# Fitting a nanobody to a DUF1330 protein, mutation by mutation

The surface this nanobody covers is made of a helix, a loop and a beta strand, with hydrophobic side chains lying beside acidic ones. It belongs to a DUF1330 domain-containing protein from Novosphingobium.

Target: MASYVLSMMNKHDLAKYGEYMAQGFVSLEGLPFEVVVGENLETLEGTAPGSSVVLMKFPDKDAAMKWYRSEAYQKAIPIRHQAAETIFAVHFTDDQ

Starting nanobody: EVQLVESGGGLVQAGGFLRLSCELRGSTFSGVFVAWFRQAPGKEREFVAGMLEGAGDVEFVKGRFTISRDNAKSTVYLQMSSLKPEDTAIYFCARGRKGRFTVLAENMSYWGRGTQVTVSS

All structures and binding outcomes here are computed, not measured. Numbering runs sequentially along each chain rather than by an antibody scheme. Every mutation is in the binder, and each variant is made from and compared with the working design, the best so far.

## R100F + F101Y + V103L

Q: Is this variant a worse binder than the starting design?

A: Yes, it is predicted to bind worse. All three mutations lie in CDR3, the third binding loop. Neither design can be placed reliably on the target, so contacts offer no explanation.

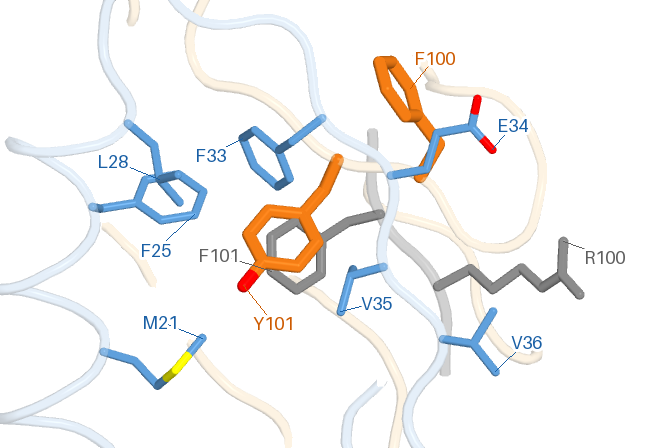
R100F and F101Y near target F25, V35 and V36, with old side chains gray, new ones orange and target residues blue. Dashes in these pictures mark polar contacts in a single prediction; the text counts only contacts that most of the models share.

## G99D + F101Y + L104F

Q: Does binding survive these mutations intact?

A: No, predicted binding weakens. CDR3 trades a flexible glycine for an acid and gains aromatic bulk, but no trustworthy arrangement emerges to show which change matters.

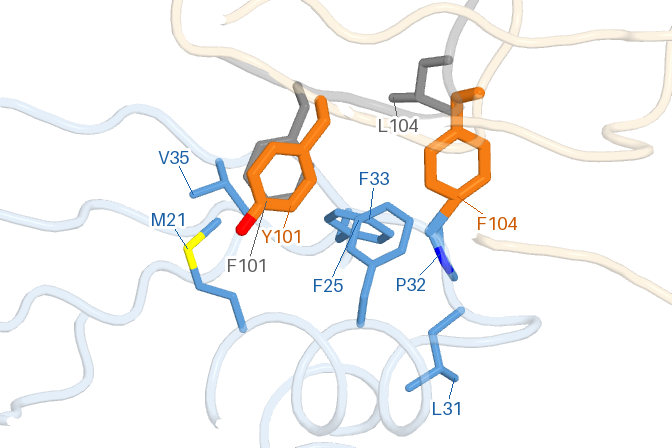
F101Y and L104F near target F25, P32 and F33.

## V103N + N107R + M108Y

Q: What is the expected outcome of these mutations?

A: Probably diminished binding. The later part of CDR3 becomes more polar, and its position on the target remains too uncertain to interpret.

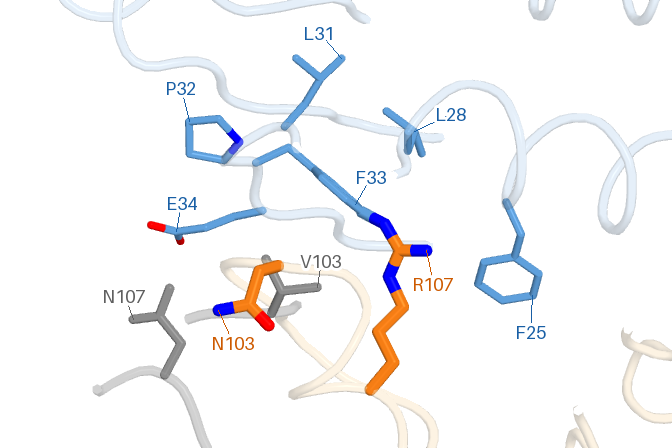
V103N and N107R near target P32, F33 and E34.

## R100I + T102V + V103I + L104F

Q: Is this variant worth synthesizing for tighter binding?

A: No, it is expected to bind worse. A greasier CDR3 still finds no convincing fit, and the cause of the decline is unclear.

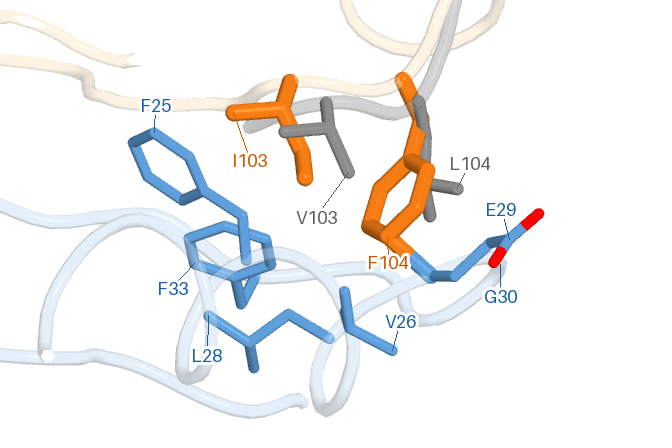
V103I and L104F near target F25, L28 and F33, with the old binder laid onto the new pose.

## R100I + F101Y

Q: Which direction does binding move with this pair?

A: Downward, in the prediction. CDR3 loses a positive charge and gains a hydroxyl, again without dependable contacts. The starting nanobody remains the working design.

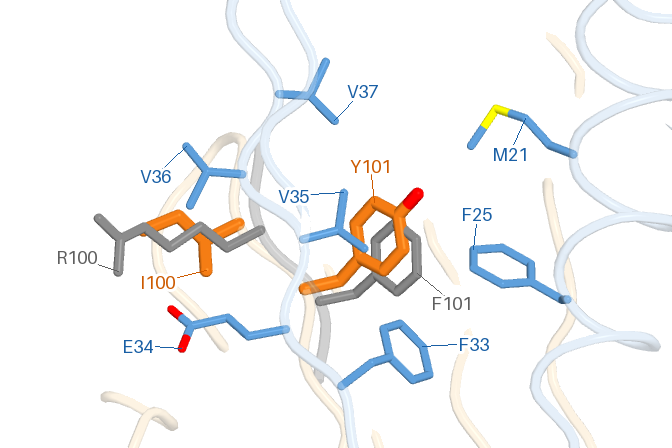
R100I and F101Y near target F25, V35 and V36.

## F101M + V103P + N107K

Q: Do these mutations improve or worsen binding?

A: They improve predicted binding, and all three carry forward. CDR3 now settles along the target strand. Binder M101 rests against target V35, and their backbones share a hydrogen bond. Binder P103 meets target F33, while binder K107 lies against target E34.

Flexible methionine may fit where a ring cannot, proline may steady the loop, and lysine suits an acidic neighbor. Their separate contributions are unknown.

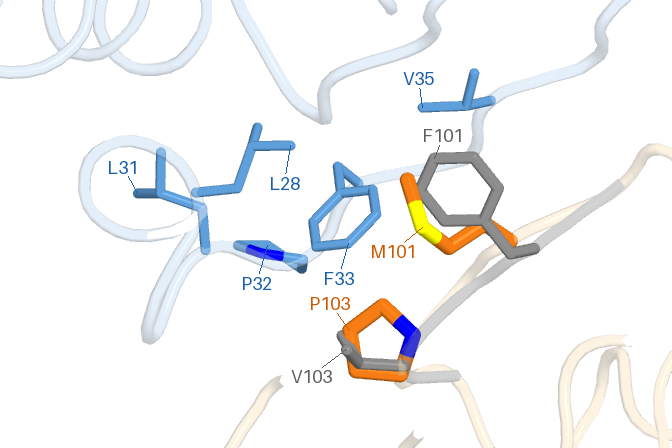
F101M and V103P near target P32, F33 and V35.

## E53L + G96L

Q: Does this pair make a worse binder than the working design?

A: No, it is predicted to bind better, and both leucines stay. Neither position 53 in CDR2 nor 96 in CDR3 keeps a lasting contact with the target, before or after. The benefit may be indirect, perhaps through loop shape.

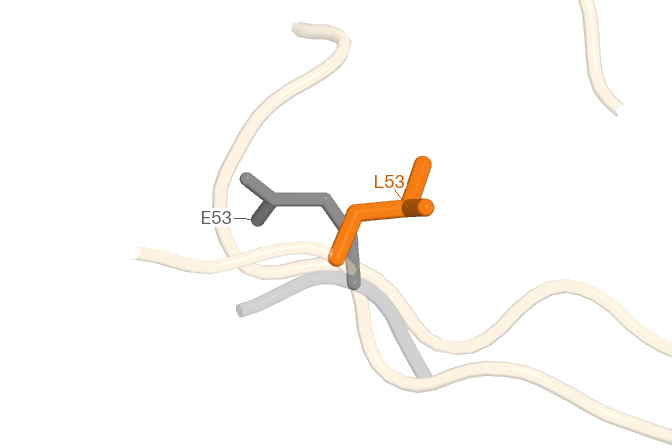
E53L, with no target residue close enough to draw.

## V58L + K98R + M108F

Q: Does binding come through these mutations intact?

A: Yes, and it is predicted to improve greatly, so this becomes the working design. In CDR2, binder V58 touches target M21 and A22, whereas the longer L58 touches target M21 and F25. Binder L52 also gains contact with that F25 ring.

Binder positions 98 and 108 make no stable target contact in either form. Better hydrophobic packing on the helix is a plausible explanation, though V58L is not tested alone.

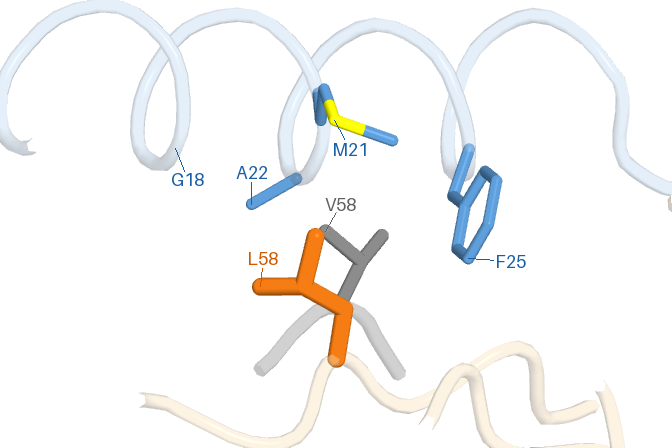
V58L near target M21, A22 and F25.

## R100Y + S109K

Q: What binding outcome should we expect from this pair?

A: Probably unchanged binding, so the working design stands. Binder R100 leans on target V36. Tyrosine keeps that contact and adds packing and a hydrogen bond with target E34, while binder position 109 stays off the interface. Extra contacts need not bring a net gain.

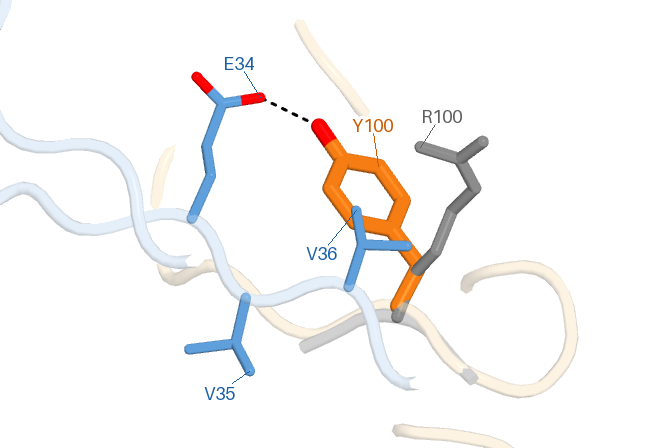
R100Y near target E34, V35 and V36.

## L58I + G99M

Q: If tighter binding is the goal, is this variant worth making?

A: No, it is predicted to bind far worse and loses its defined placement. In the working design, binder L58 covers target M21 and F25, and binder G99 hydrogen-bonds to target V37, backbone to backbone. Isoleucine branches earlier and may fit the helix poorly, or methionine may crowd the strand pairing.

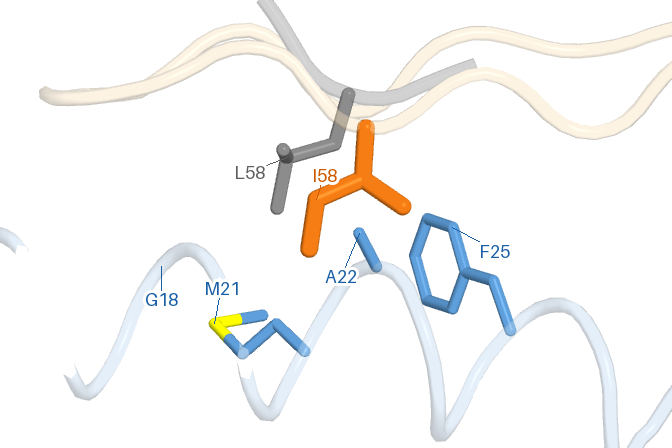
L58I near target M21 and F25, with the variant laid onto the earlier design's pose.

## S30D + A55P + R100Y + S109K

Q: Which way does binding move with these mutations?

A: Upward, as computed, and all four carry forward. Binder Y100 again keeps arginine's contact with target V36 and adds packing and a hydrogen bond at target E34, which binder L104 stops touching. Binder positions 30, 55 and 109 have no persistent target contact before or after.

Since R100Y + S109K alone looks neutral, the difference points to S30D in CDR1, A55P in CDR2, or their interplay with that pair. Proline might stiffen its loop, but the contacts do not explain the gain.

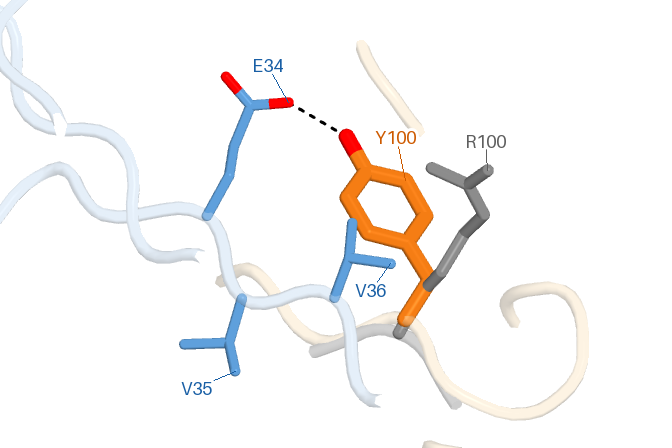
R100Y beside target E34, V35 and V36.

## L58V + Y100R + M101P

Q: Does this combination help or hurt binding?

A: It hurts predicted binding badly, leaving no reliable placement. The replaced residues hold both the helix and the strand. Proline lacks a backbone amide hydrogen, so it may break the pairing of binder position 101 with target V35, although the two reversions could also contribute.

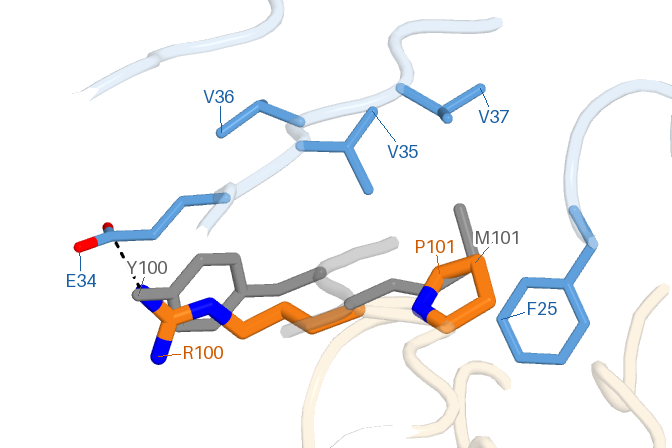
Y100R and M101P near target F25, E34 and V35.

## L58V + Y100F

Q: Is the binder worse after this pair of mutations?

A: Yes, far worse in the prediction. Binder V58 touches target M21 and A22 but misses target F25. Binder L52 also loses that ring, and binder framework residue F60 loses target L28 and E29.

Without the hydroxyl, binder F100 keeps only target V36, while binder L104 regains target E34. A looser hold on the helix and the missing hydrogen bond may both matter.

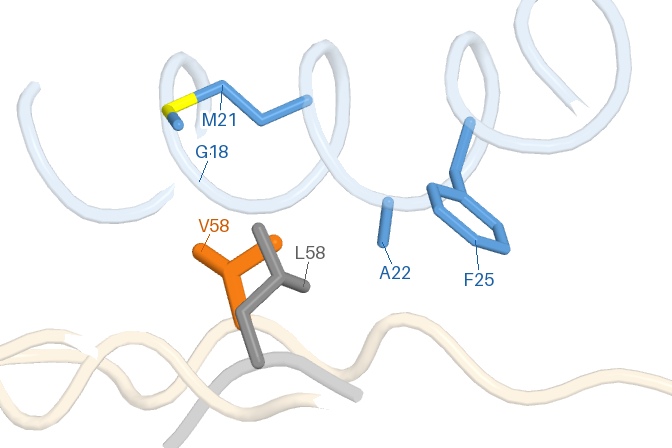
L58V near target M21, A22 and F25.

## M101P + K107D

Q: Does binding hold up under these mutations?

A: No, predicted binding falls sharply, and the binder's position becomes uncertain. In the working design, M101 touches target F25 and pairs with target V35, while binder K107 forms a salt bridge with target E34. Proline may disrupt the pairing, and aspartate would put like charges together.

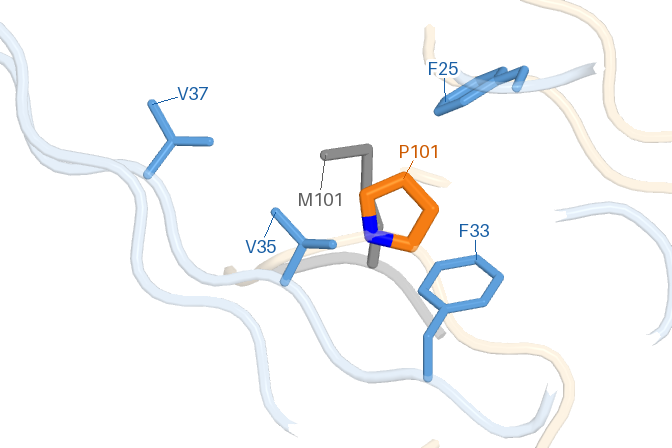
M101P near target F25 and V35, with the variant laid onto the earlier design's pose.

## L58F + Y100R

Q: What is this pair expected to do to binding?

A: Probably diminish it greatly. Binder F58 touches target G18 instead of M21 and F25. Binder L52 loses target F25, and binder F60 loses target L28 and E29. Binder R100 only grazes target V35, giving up tyrosine's contacts with target E34 and V36. The new ring may be too bulky for its site, though either mutation could be responsible.

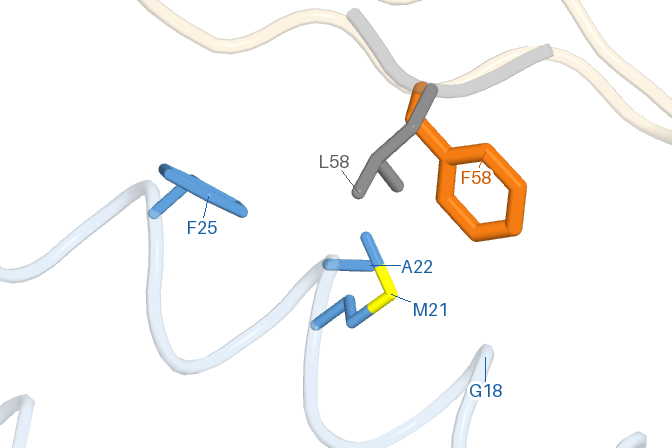
L58F near target G18, M21 and F25.

## L58V + Y100R + K107S

Q: Would this variant be worth synthesizing as a tighter binder?

A: No, it is expected to bind far worse. Binder V58 again trades target F25 for A22. At target E34, binder R100 takes over the salt bridge, binder S107 makes a hydrogen bond and binder L104 returns. Binder L52 also gains target M21. These additions apparently cannot replace the packing of the leucine, tyrosine and lysine.

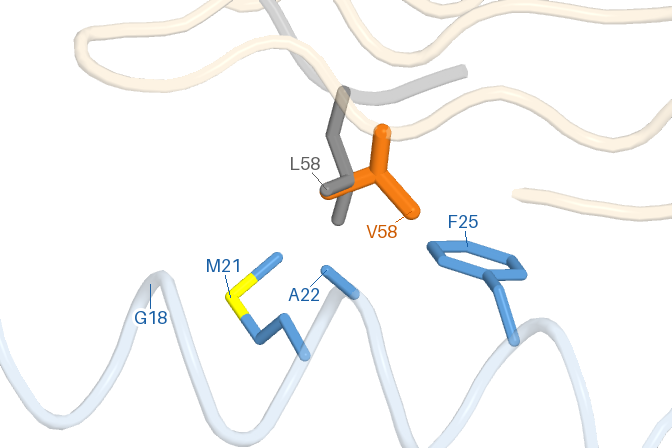
L58V beside target G18, M21, A22 and F25.

## M101I + P103M + L104E + K107N

Q: Where do these mutations take binding?

A: Steeply downward, by prediction, with no dependable fit left. The replaced CDR3 residues contact target F25, P32, F33, E34 and V35. Removing lysine forfeits the salt bridge, and glutamate puts a charge where leucine meets target P32, but no single cause can be separated out.

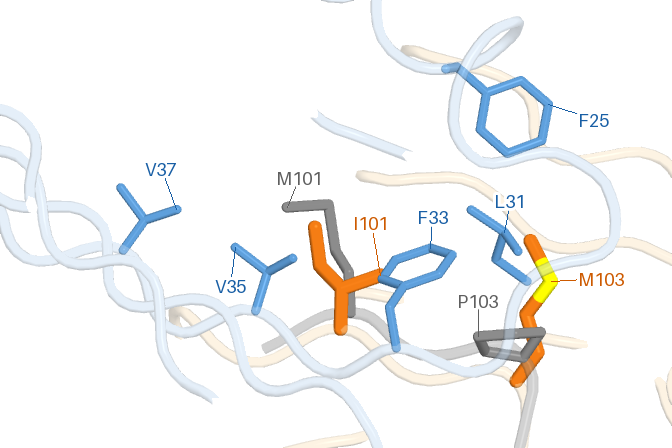
M101I and P103M near target F25, F33 and V35.

## What this target wants from a binder

The best design is the one completed by S30D + A55P + R100Y + S109K, and it is predicted to bind far better than the start.

Final nanobody: EVQLVESGGGLVQAGGFLRLSCELRGSTFDGVFVAWFRQAPGKEREFVAGMLLGPGDLEFVKGRFTISRDNAKSTVYLQMSSLKPEDTAIYFCARLRRGYMTPLAEKFKYWGRGTQVTVSS

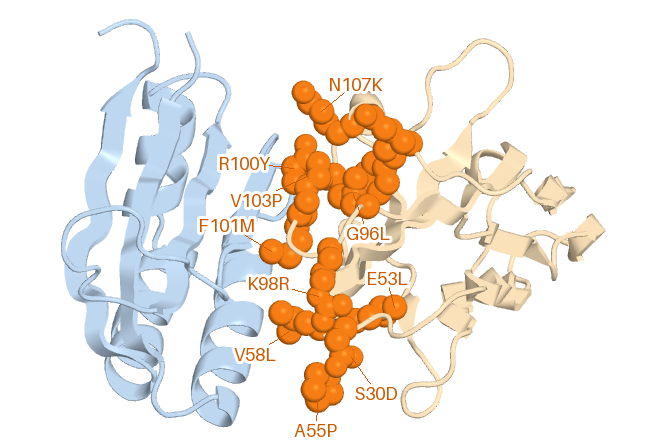
The final complex, with the target pale blue, the binder pale orange and side chains that differ from the start as orange spheres.

On the helix side, the predictions favor a hydrophobic cluster around target F25, formed by binder L52, L58, F60 and M101. Leucine appears to have the best reach at binder position 58, where it also covers target M21.

Along the strand, they favor backbone pairing from a small G99 and a flexible M101 in the binder to target V37 and V35, extended by a hydrogen bond from binder T102 to the backbone of target F33. Nonpolar binder P103 and L104 cover target F33 and P32. Target E34 suits a positive partner, binder K107. Binder Y100 fits there too, though it shows no clear benefit of its own.

The predictions disfavor variants with valine, isoleucine or phenylalanine at binder position 58, bulk at 99, proline at 101, or no lysine at 107. Each of these comes alongside other mutations, so the lesson for any single position remains an inference.